The target is the PaaI family thioesterase from Massilicoli timonensis: MNTEQIMERINSSPYLKENHLQVEMMQEKEAIASIIIDDNILNPHGYAHGGAIYSVADLAAGAACCYGGRSVVTLNGSINYIKAGSGFKLLAHAEVISKGGHTAVIGVRITNEKEILIAQATFTMYFVDQDRYDVKR

The starting binder is a nanobody, numbered sequentially along its chain: QVQLVESGGGLVQAGGSLRLSCAASRSLSEFDDIGWYRQAPGKQRELVADISLDGKLKYADSVKGRFTIARDNAKNTAYLQMNSLKPEDTAVYYCNAERKGGPGKQLWGQGTQVTVSS

A model of the two together, with the target as the first chain:
């Protein structure tokens, strides 16, 4: 599968469609994902919920590992919330910090459309064999 | 309930100018940020320009040097001066305001069409 086919498959998933999440760009060592800040993801103060911010960060981290068709799962994610999730849209930019045979460490920065830094995260991703992970029957 | 109403859109030749206005039904000083966004057919809505209550400005790279945002809190109006218009500036332009504190929800106008002919 080429990069566009991989991105299309990811972006078709029900969770992403329901929550207006999508992978915007995917390259060998980086990816960008987005989420629209609409009413259904607001916290009580009227800003993007911390769970929604984490979701777009996790999506970007996973996408940064999926270049070339490999499958990953999240082992760990740590996030620091820097400023309230204001704006219309959040963008998560993931970069591969370190990559081994079975794991990768990913740094993620989350901004809004006005380029305000909202959060910063680090993820550990685990590569899984597609055959063992897929349930064929 | 606060309303935002855009005006000043229309058809203009490439290289021309338009001035968009956004009138608020209540004081603009109730809002931290006032901005303009645009959406072309088949594309996502994007930031054009933003001005905060303390005067901090933000522009999309594609409009820097051509567009100028201003807010007039005394008149409850925000403006977008658009110069040197290009066909790629064709879009529906939306005024947006973010409230100070509390249950925060962006307020949107209904939009005004800007069409730039070559």
């Amino acid at each position: 599968m080429n990069t566009e086919q991989i991105m299309e498959r990811i972006n078709s998933s029900p969770y992403l469609k329901e929550n207006h999440l999508q992978v915007e760009m995917m390259q060998e060592k980086e990816a960008i994902a987005s989420i629209i800040i609409d009413d259904n993801i607001l916290n009580p103060h009227g800003y993007a919920h911390g769970g929604a911010i984490y979701s777009v960060a996790d999506l970007a981290a996973g996408a940064a590992c999926c270049y070339g068709g490999r499958s990953v799962v999240t082992l760990n994610g740590s996030i620091n919330y820097i400023k309230a999730g204001s704006g219309f849209k959040l963008l998560a930019h993931a970069e591969v910090i370190s990559k081994g045979g079975h794991t990768a460490v990913i740094g993620v920065r989350i901004t809004n459309e006005k380029e305000i830094l909202i959060a910063q995260a680090t993820f550990t991703m685990y590569f899984v064999d597609q055959d063992r992970y897929d349930v064929k029957r | 309930q606060v309303q935002l109403v855009e005006s000043g859109g229309g058809l203009v030749q490439a290289g021309g100018s338009l001035r968009l206005s956004c009138a608020a039904s209540r004081s603009l000083s109730e809002f931290d940020d006032i901005g303009w966004y645009r959406q072309a057919p088949g594309k996502q809505r994007e930031l054009v320009a933003d001005i905060s209550l303390d005067g901090k400005l933000k522009y999309a790279d594609s409009v820097k040097g051509r567009f100028t945002i201003a807010r007039d809190n005394a008149k409850n109006t925000a403006y977008l001066q658009m110069n040197s218009l290009k066909p790629e500036d064709t879009a529906v332009y939306y005024c947006n305001a973010e409230r100070k504190g509390g249950p925060g929800k962006q307020l949107w106008g209904q939009g005004t069409q800007v069409t730039v002919s070559s």

All structures and changes in binding described here are computed predictions, not measurements.

Problem: In the binder, CDR2 Asp50 forms a salt bridge with target Lys114, and CDR3 Gly101 grazes target Tyr47. What does Asp50Arg + Gly101Leu do?

Solution: The pair is predicted to diminish binding sharply, and no reliable pose emerges. Arginine may repel Lys114, though the two mutations' effects cannot be separated.

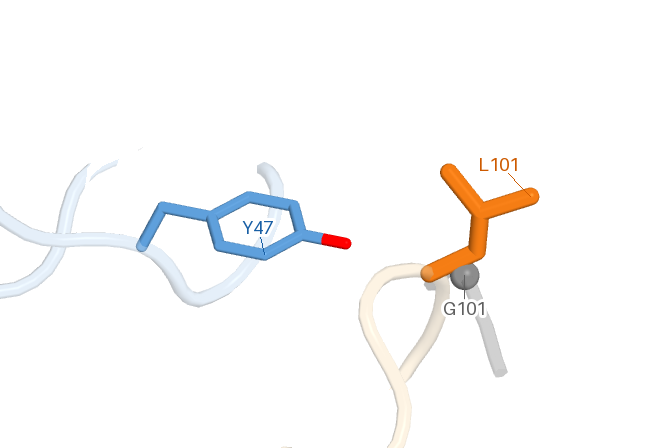
Gly101Leu beside target Tyr47, with the old residue gray, the new one orange and the target blue. Throughout, dashed lines are the polar contacts of just the one model drawn; the description keeps to bonds found in a majority of the models.

Problem: CDR3 Gln106 hydrogen-bonds to the backbone of target Gly87. How does Gln106Pro fare?

Solution: It is expected to hurt, and the binder's placement becomes uncertain. Proline cannot donate that hydrogen bond and may also distort the loop.

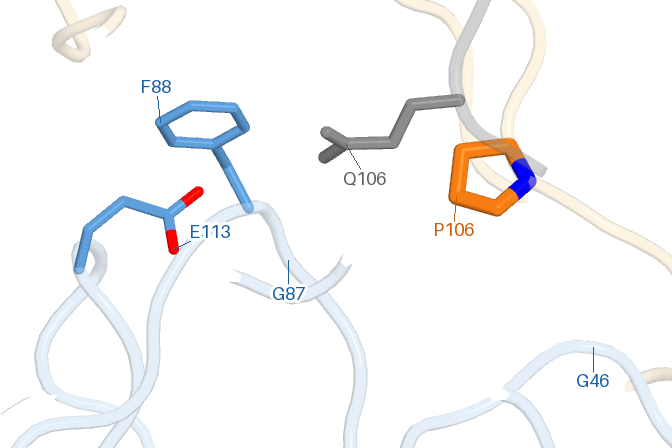
Gln106Pro with target Gly46, Gly87, Phe88 and Glu113.

Problem: CDR3 Glu98 pairs with target Lys114 and hydrogen-bonds to the target's Gly87 backbone. What follows from Glu98Lys?

Solution: The mutation is computed to be highly unfavorable, leaving no dependable pose. Lysine probably forfeits both interactions while bringing two positive charges together.

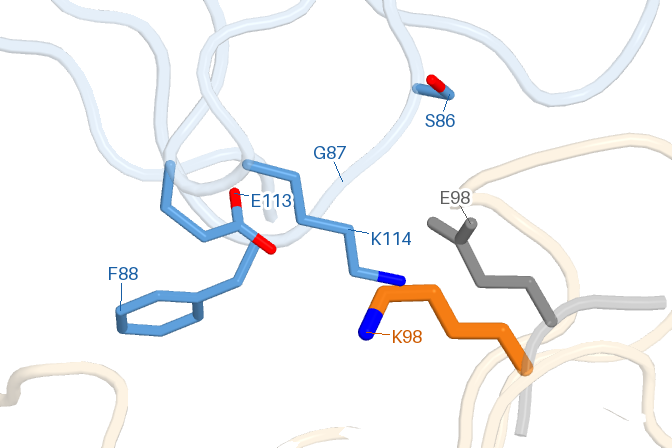
Glu98Lys with target Gly87, Glu113 and Lys114.

Problem: CDR1 Asp33 also makes a salt bridge to target Lys114, while binder Gly101 brushes target Tyr47. What about Asp33Thr + Gly101Thr?

Solution: This variant is predicted to destabilize the complex severely and cannot be placed with confidence. Losing the acid is a plausible cause, but either mutation could contribute.

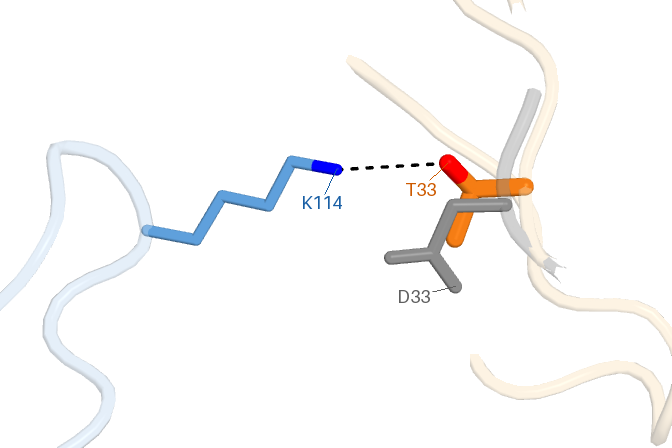
Asp33Thr beside target Lys114.

Problem: CDR2 Lys58 rests against target Lys114 and Glu115, forming a salt bridge with the latter. What does Lys58Glu change?

Solution: It is expected to hurt greatly, and the pose is no longer clear. The likely reason is repulsion between the new glutamate and Glu115. The starting design remains the parent sequence.

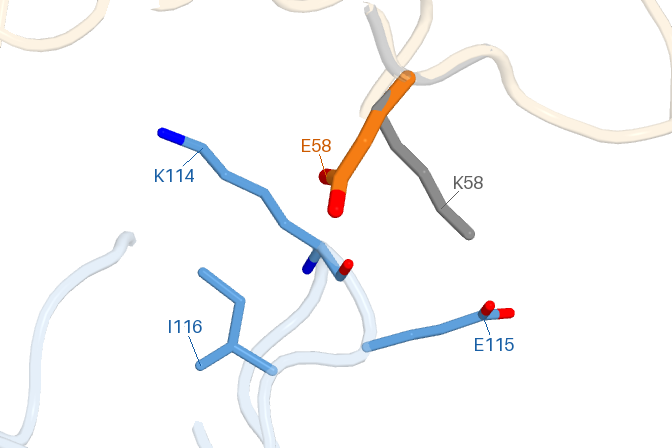
Lys58Glu with target Lys114, Glu115 and Ile116.

Problem: Binder Asp50 both touches target Lys114 and pairs with its charge. What happens with Asp50Tyr?

Solution: The modelled interface improves, and this variant becomes the parent sequence. Tyr50 lies against Lys114 without a salt bridge. An aromatic ring may suit the lysine's long hydrocarbon stem, with binder Asp33 and Glu98 still balancing its charge.

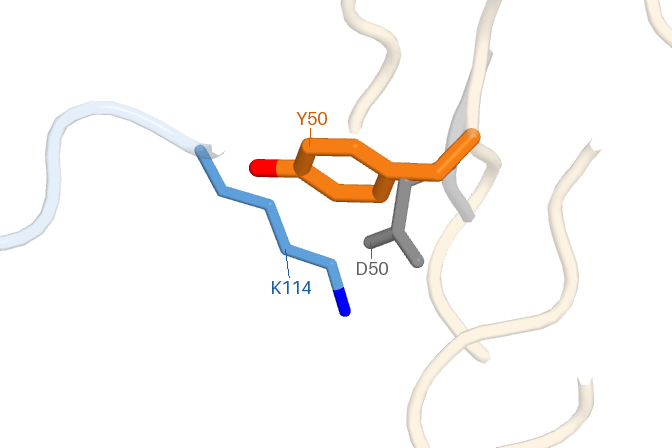
Asp50Tyr beside target Lys114.

Problem: Binder Glu98 engages target Lys114 and the Gly87 backbone. How does the uncharged replacement Glu98Leu perform?

Solution: It is predicted to diminish binding steeply, with no trustworthy pose. Since leucine and lysine both fare badly, the carboxylate's own interactions appear to matter.

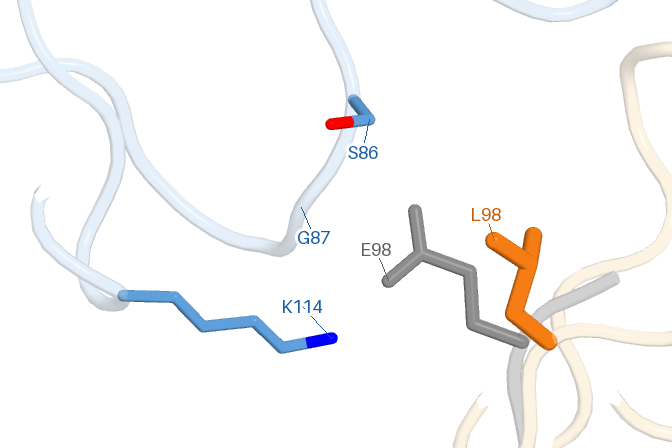
Glu98Leu with target Ser86, Gly87 and Lys114.

Problem: Binder Asp33 now lies against target Lys114 as well as forming a salt bridge. What does Asp33Thr do alone?

Solution: The modelled interface deteriorates. Threonine still touches Lys114, but the salt bridge is gone. Binder Tyr37 gains a hydrogen bond to that lysine, while binder Gly101 loses a backbone hydrogen bond to target Tyr47. Neutral contacts apparently cannot replace the charge here.

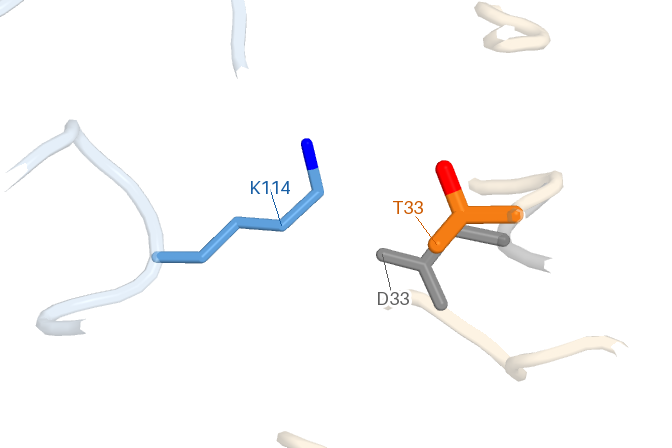
Asp33Thr next to target Lys114.

Problem: CDR3 Gly104 has no lasting contact with the target. What is the effect of Gly104Tyr?

Solution: It is predicted to boost binding and joins the parent sequence. Tyr104 nestles against target Gly46, Tyr47 and Ser86, hydrogen-bonds to the Gly87 backbone, and makes a backbone-to-backbone hydrogen bond with His45. These gains seem to outweigh binder Glu98 losing its bond to Gly87.

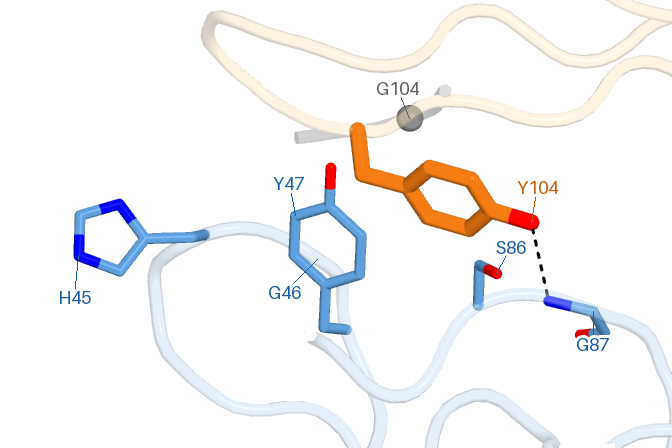
Gly104Tyr with target His45, Gly46, Tyr47, Ser86 and Gly87.

Problem: The backbone of binder Gly101 hydrogen-bonds to target Tyr47. How does Gly101Phe compare?

Solution: Predicted binding is essentially unchanged, so glycine stays. Phe101 finds no steady partner, while binder Gln44 gains a hydrogen bond to target Gln22 and binder Gln106 settles against target Gly87. The losses and gains may cancel.

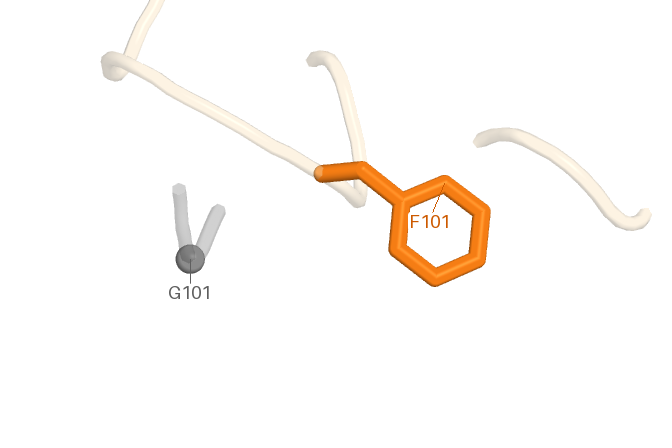
Gly101Phe, with no target residue near enough to draw.

Problem: Binder Lys58 touches target Lys114 and forms a salt bridge with target Glu115. What comes of Lys58Arg?

Solution: The swap is computed to be about neutral and is not kept. Arginine preserves the salt bridge but loses the close packing, suggesting that this packing contributes little.

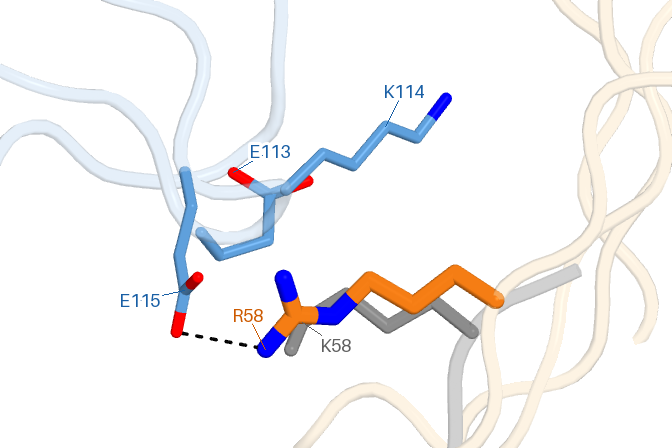
Lys58Arg with target Glu113, Lys114 and Glu115.

Problem: Binder Gln106 hydrogen-bonds to the target's Gly87 backbone. What if Gln106Asn shortens the side chain?

Solution: This is predicted to stabilize the complex and is carried forward. Asn106 keeps the bond, and binder Glu98 regains its own to Gly87. Binder Lys58 loses its packing against target Lys114, and binder Tyr104 its backbone bond with target His45. The shorter amide may let several side chains fit around Gly87 together.

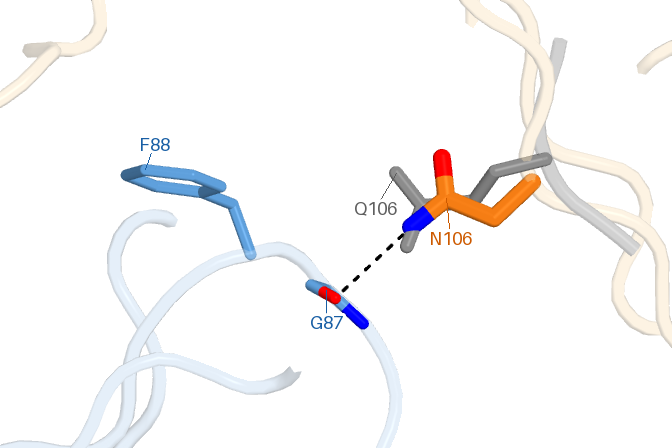
Gln106Asn with target Gly87 and Phe88.

Problem: Binder Tyr104 covers target Gly46, Tyr47 and Ser86 and hydrogen-bonds to the Gly87 backbone. What does Tyr104Asn do?

Solution: The modelled interface deteriorates markedly. Asparagine only skims target His45 and Tyr47, probably because it is too small to fill the ring's place.

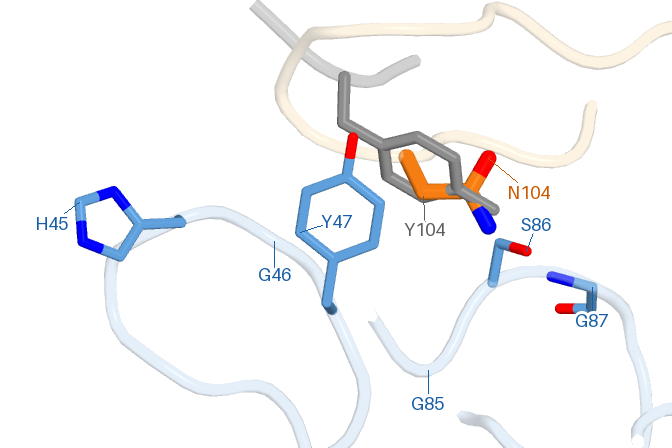
Tyr104Asn with target His45, Gly46, Tyr47, Ser86 and Gly87.

Problem: Binder Lys58 pairs with target Glu115, and the backbone of CDR3 Lys100 hydrogen-bonds to target Tyr47. How does Lys58Tyr + Lys100Arg fare?

Solution: The combination is computed to be favorable, and both mutations enter the parent sequence. Tyr58 makes no persistent contact. Arg100 keeps the backbone bond and reaches target Ser86 and Ile116, despite approaching the like charge of Lys114. That added packing may explain the gain, but neither mutation is tested alone.

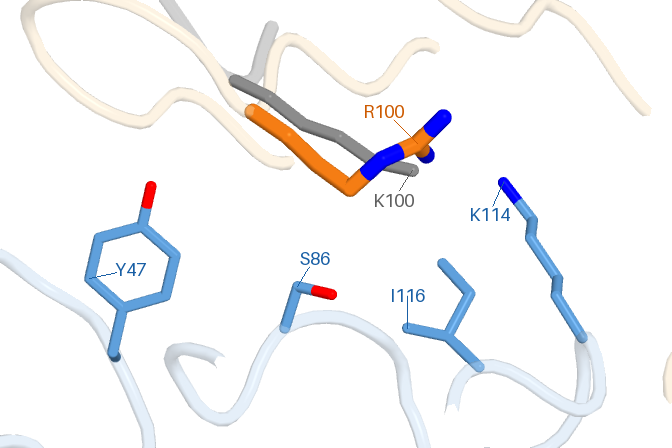
Lys100Arg with target Tyr47, Ser86, Lys114 and Ile116.

Problem: CDR2 Leu53 has no regular partner on the target. What follows from Leu53Asn?

Solution: The modelled interface is about as good as before, and leucine stays. Asparagine also finds no partner, which probably explains the indifference.

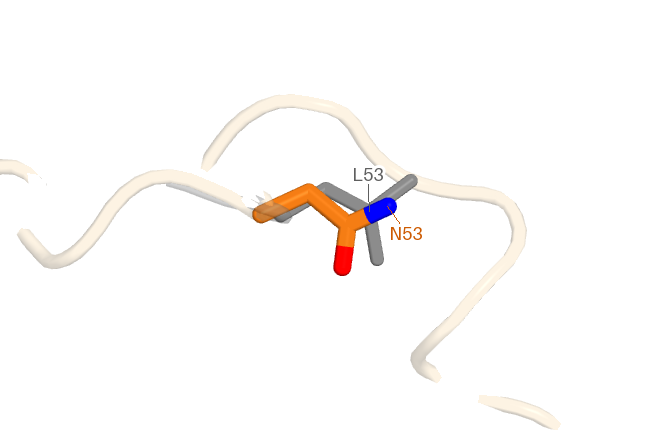
Leu53Asn, with no target residue close enough to show.

Problem: Binder Glu98 contacts target Lys114 and the Gly87 backbone, now with binder Arg100 nearby. What does Glu98Lys do in this setting?

Solution: Again it is predicted to destabilize the complex greatly, and no convincing pose is found. The accumulated mutations apparently cannot offset a charge reversal beside Lys114.

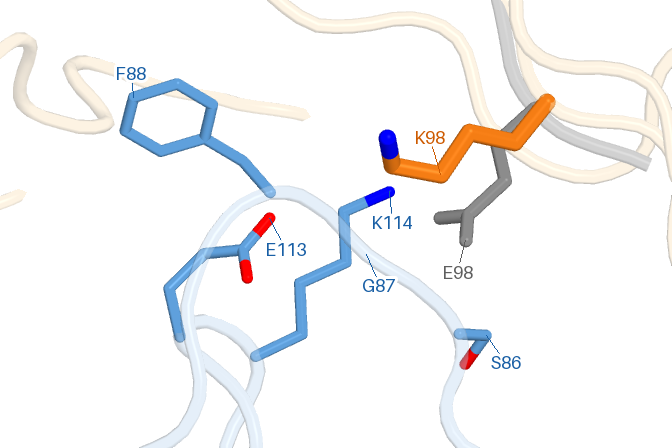
Glu98Lys among target Ser86, Gly87, Phe88, Glu113 and Lys114.

Problem: CDR1 Ile34 makes no sustained contact with the target. What about Ile34Met?

Solution: It is expected neither to help nor to hurt, and is not adopted. Methionine does not engage the target either, and presumably serves as a similar hydrophobic filler.

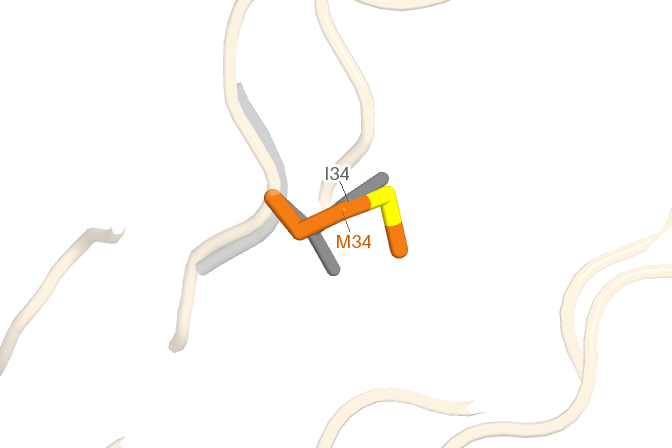
Ile34Met, with no target residue within drawing range.

Problem: Binder Tyr104 rests on target Gly46, Tyr47 and Ser86 and bonds to the Gly87 backbone. How does Tyr104Leu compare?

Solution: It is predicted to diminish binding strongly. Leucine touches the same three residues and restores the backbone bond with target His45, while the backbone of binder Gly102 bonds to Tyr47. However, binder positions 104 and 106 both lose their hydrogen bonds to Gly87, and binder Arg100 leaves target Ile116. Hydrophobic contact alone seems insufficient here.

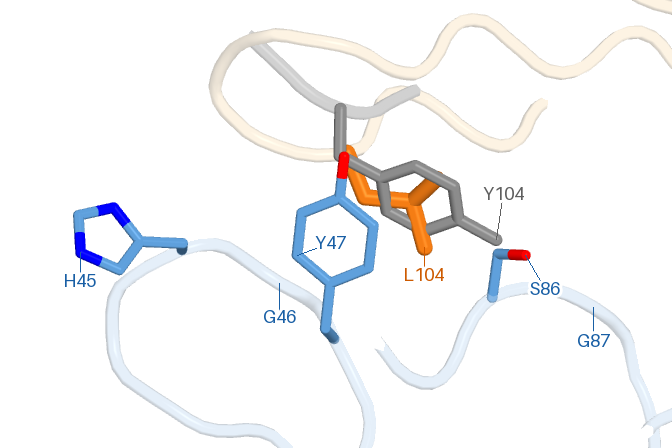
Tyr104Leu with target His45, Gly46, Tyr47, Ser86 and Gly87.

The best design overall has this sequence: QVQLVESGGGLVQAGGSLRLSCAASRSLSEFDDIGWYRQAPGKQRELVAYISLDGKLYYADSVKGRFTIARDNAKNTAYLQMNSLKPEDTAVYYCNAERRGGPYKNLWGQGTQVTVSS

It carries Asp50Tyr + Lys58Tyr + Lys100Arg + Gly104Tyr + Gln106Asn. Its interface is modelled with confidence, and it is predicted to bind far better than the starting design.

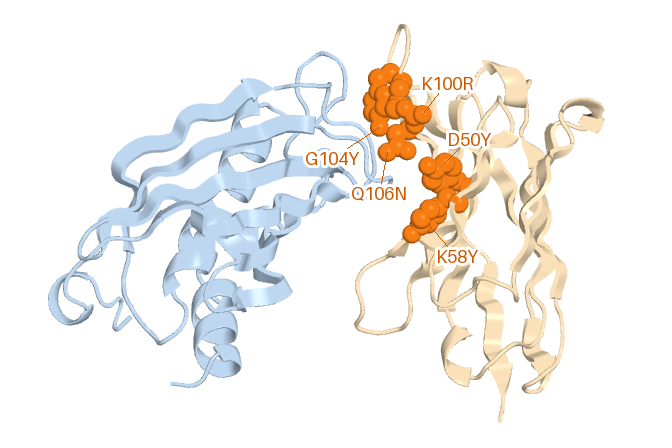
The final complex, with the target pale blue, the binder pale orange and the mutated side chains as orange spheres.

Against this target, the predictions favor a binder that surrounds target Lys114 with acids at positions 33 and 98 and a tyrosine at 50. They also favor hydrogen bonds to the target's Gly87 backbone from binder Glu98, Tyr104 and a short amide at 106. Tyrosine seems to suit 104 because it combines that bond with broad packing. Arg100 and Tyr58 are supported only as a pair.

The binder's framework completes the modelled interface, although these positions are never varied. Tyr37, Arg45 and Trp108 meet target Phe88, Tyr37 and Leu47 meet target Glu113, and Gln44 hydrogen-bonds to target Lys89.

The single mutations tried at binder positions 34, 53 and 101 make little predicted difference. The predictions argue against removing the acid at 33 or 98, placing glutamate at 58 or proline at 106, shrinking Tyr104 and, less certainly, putting a positive charge at 50.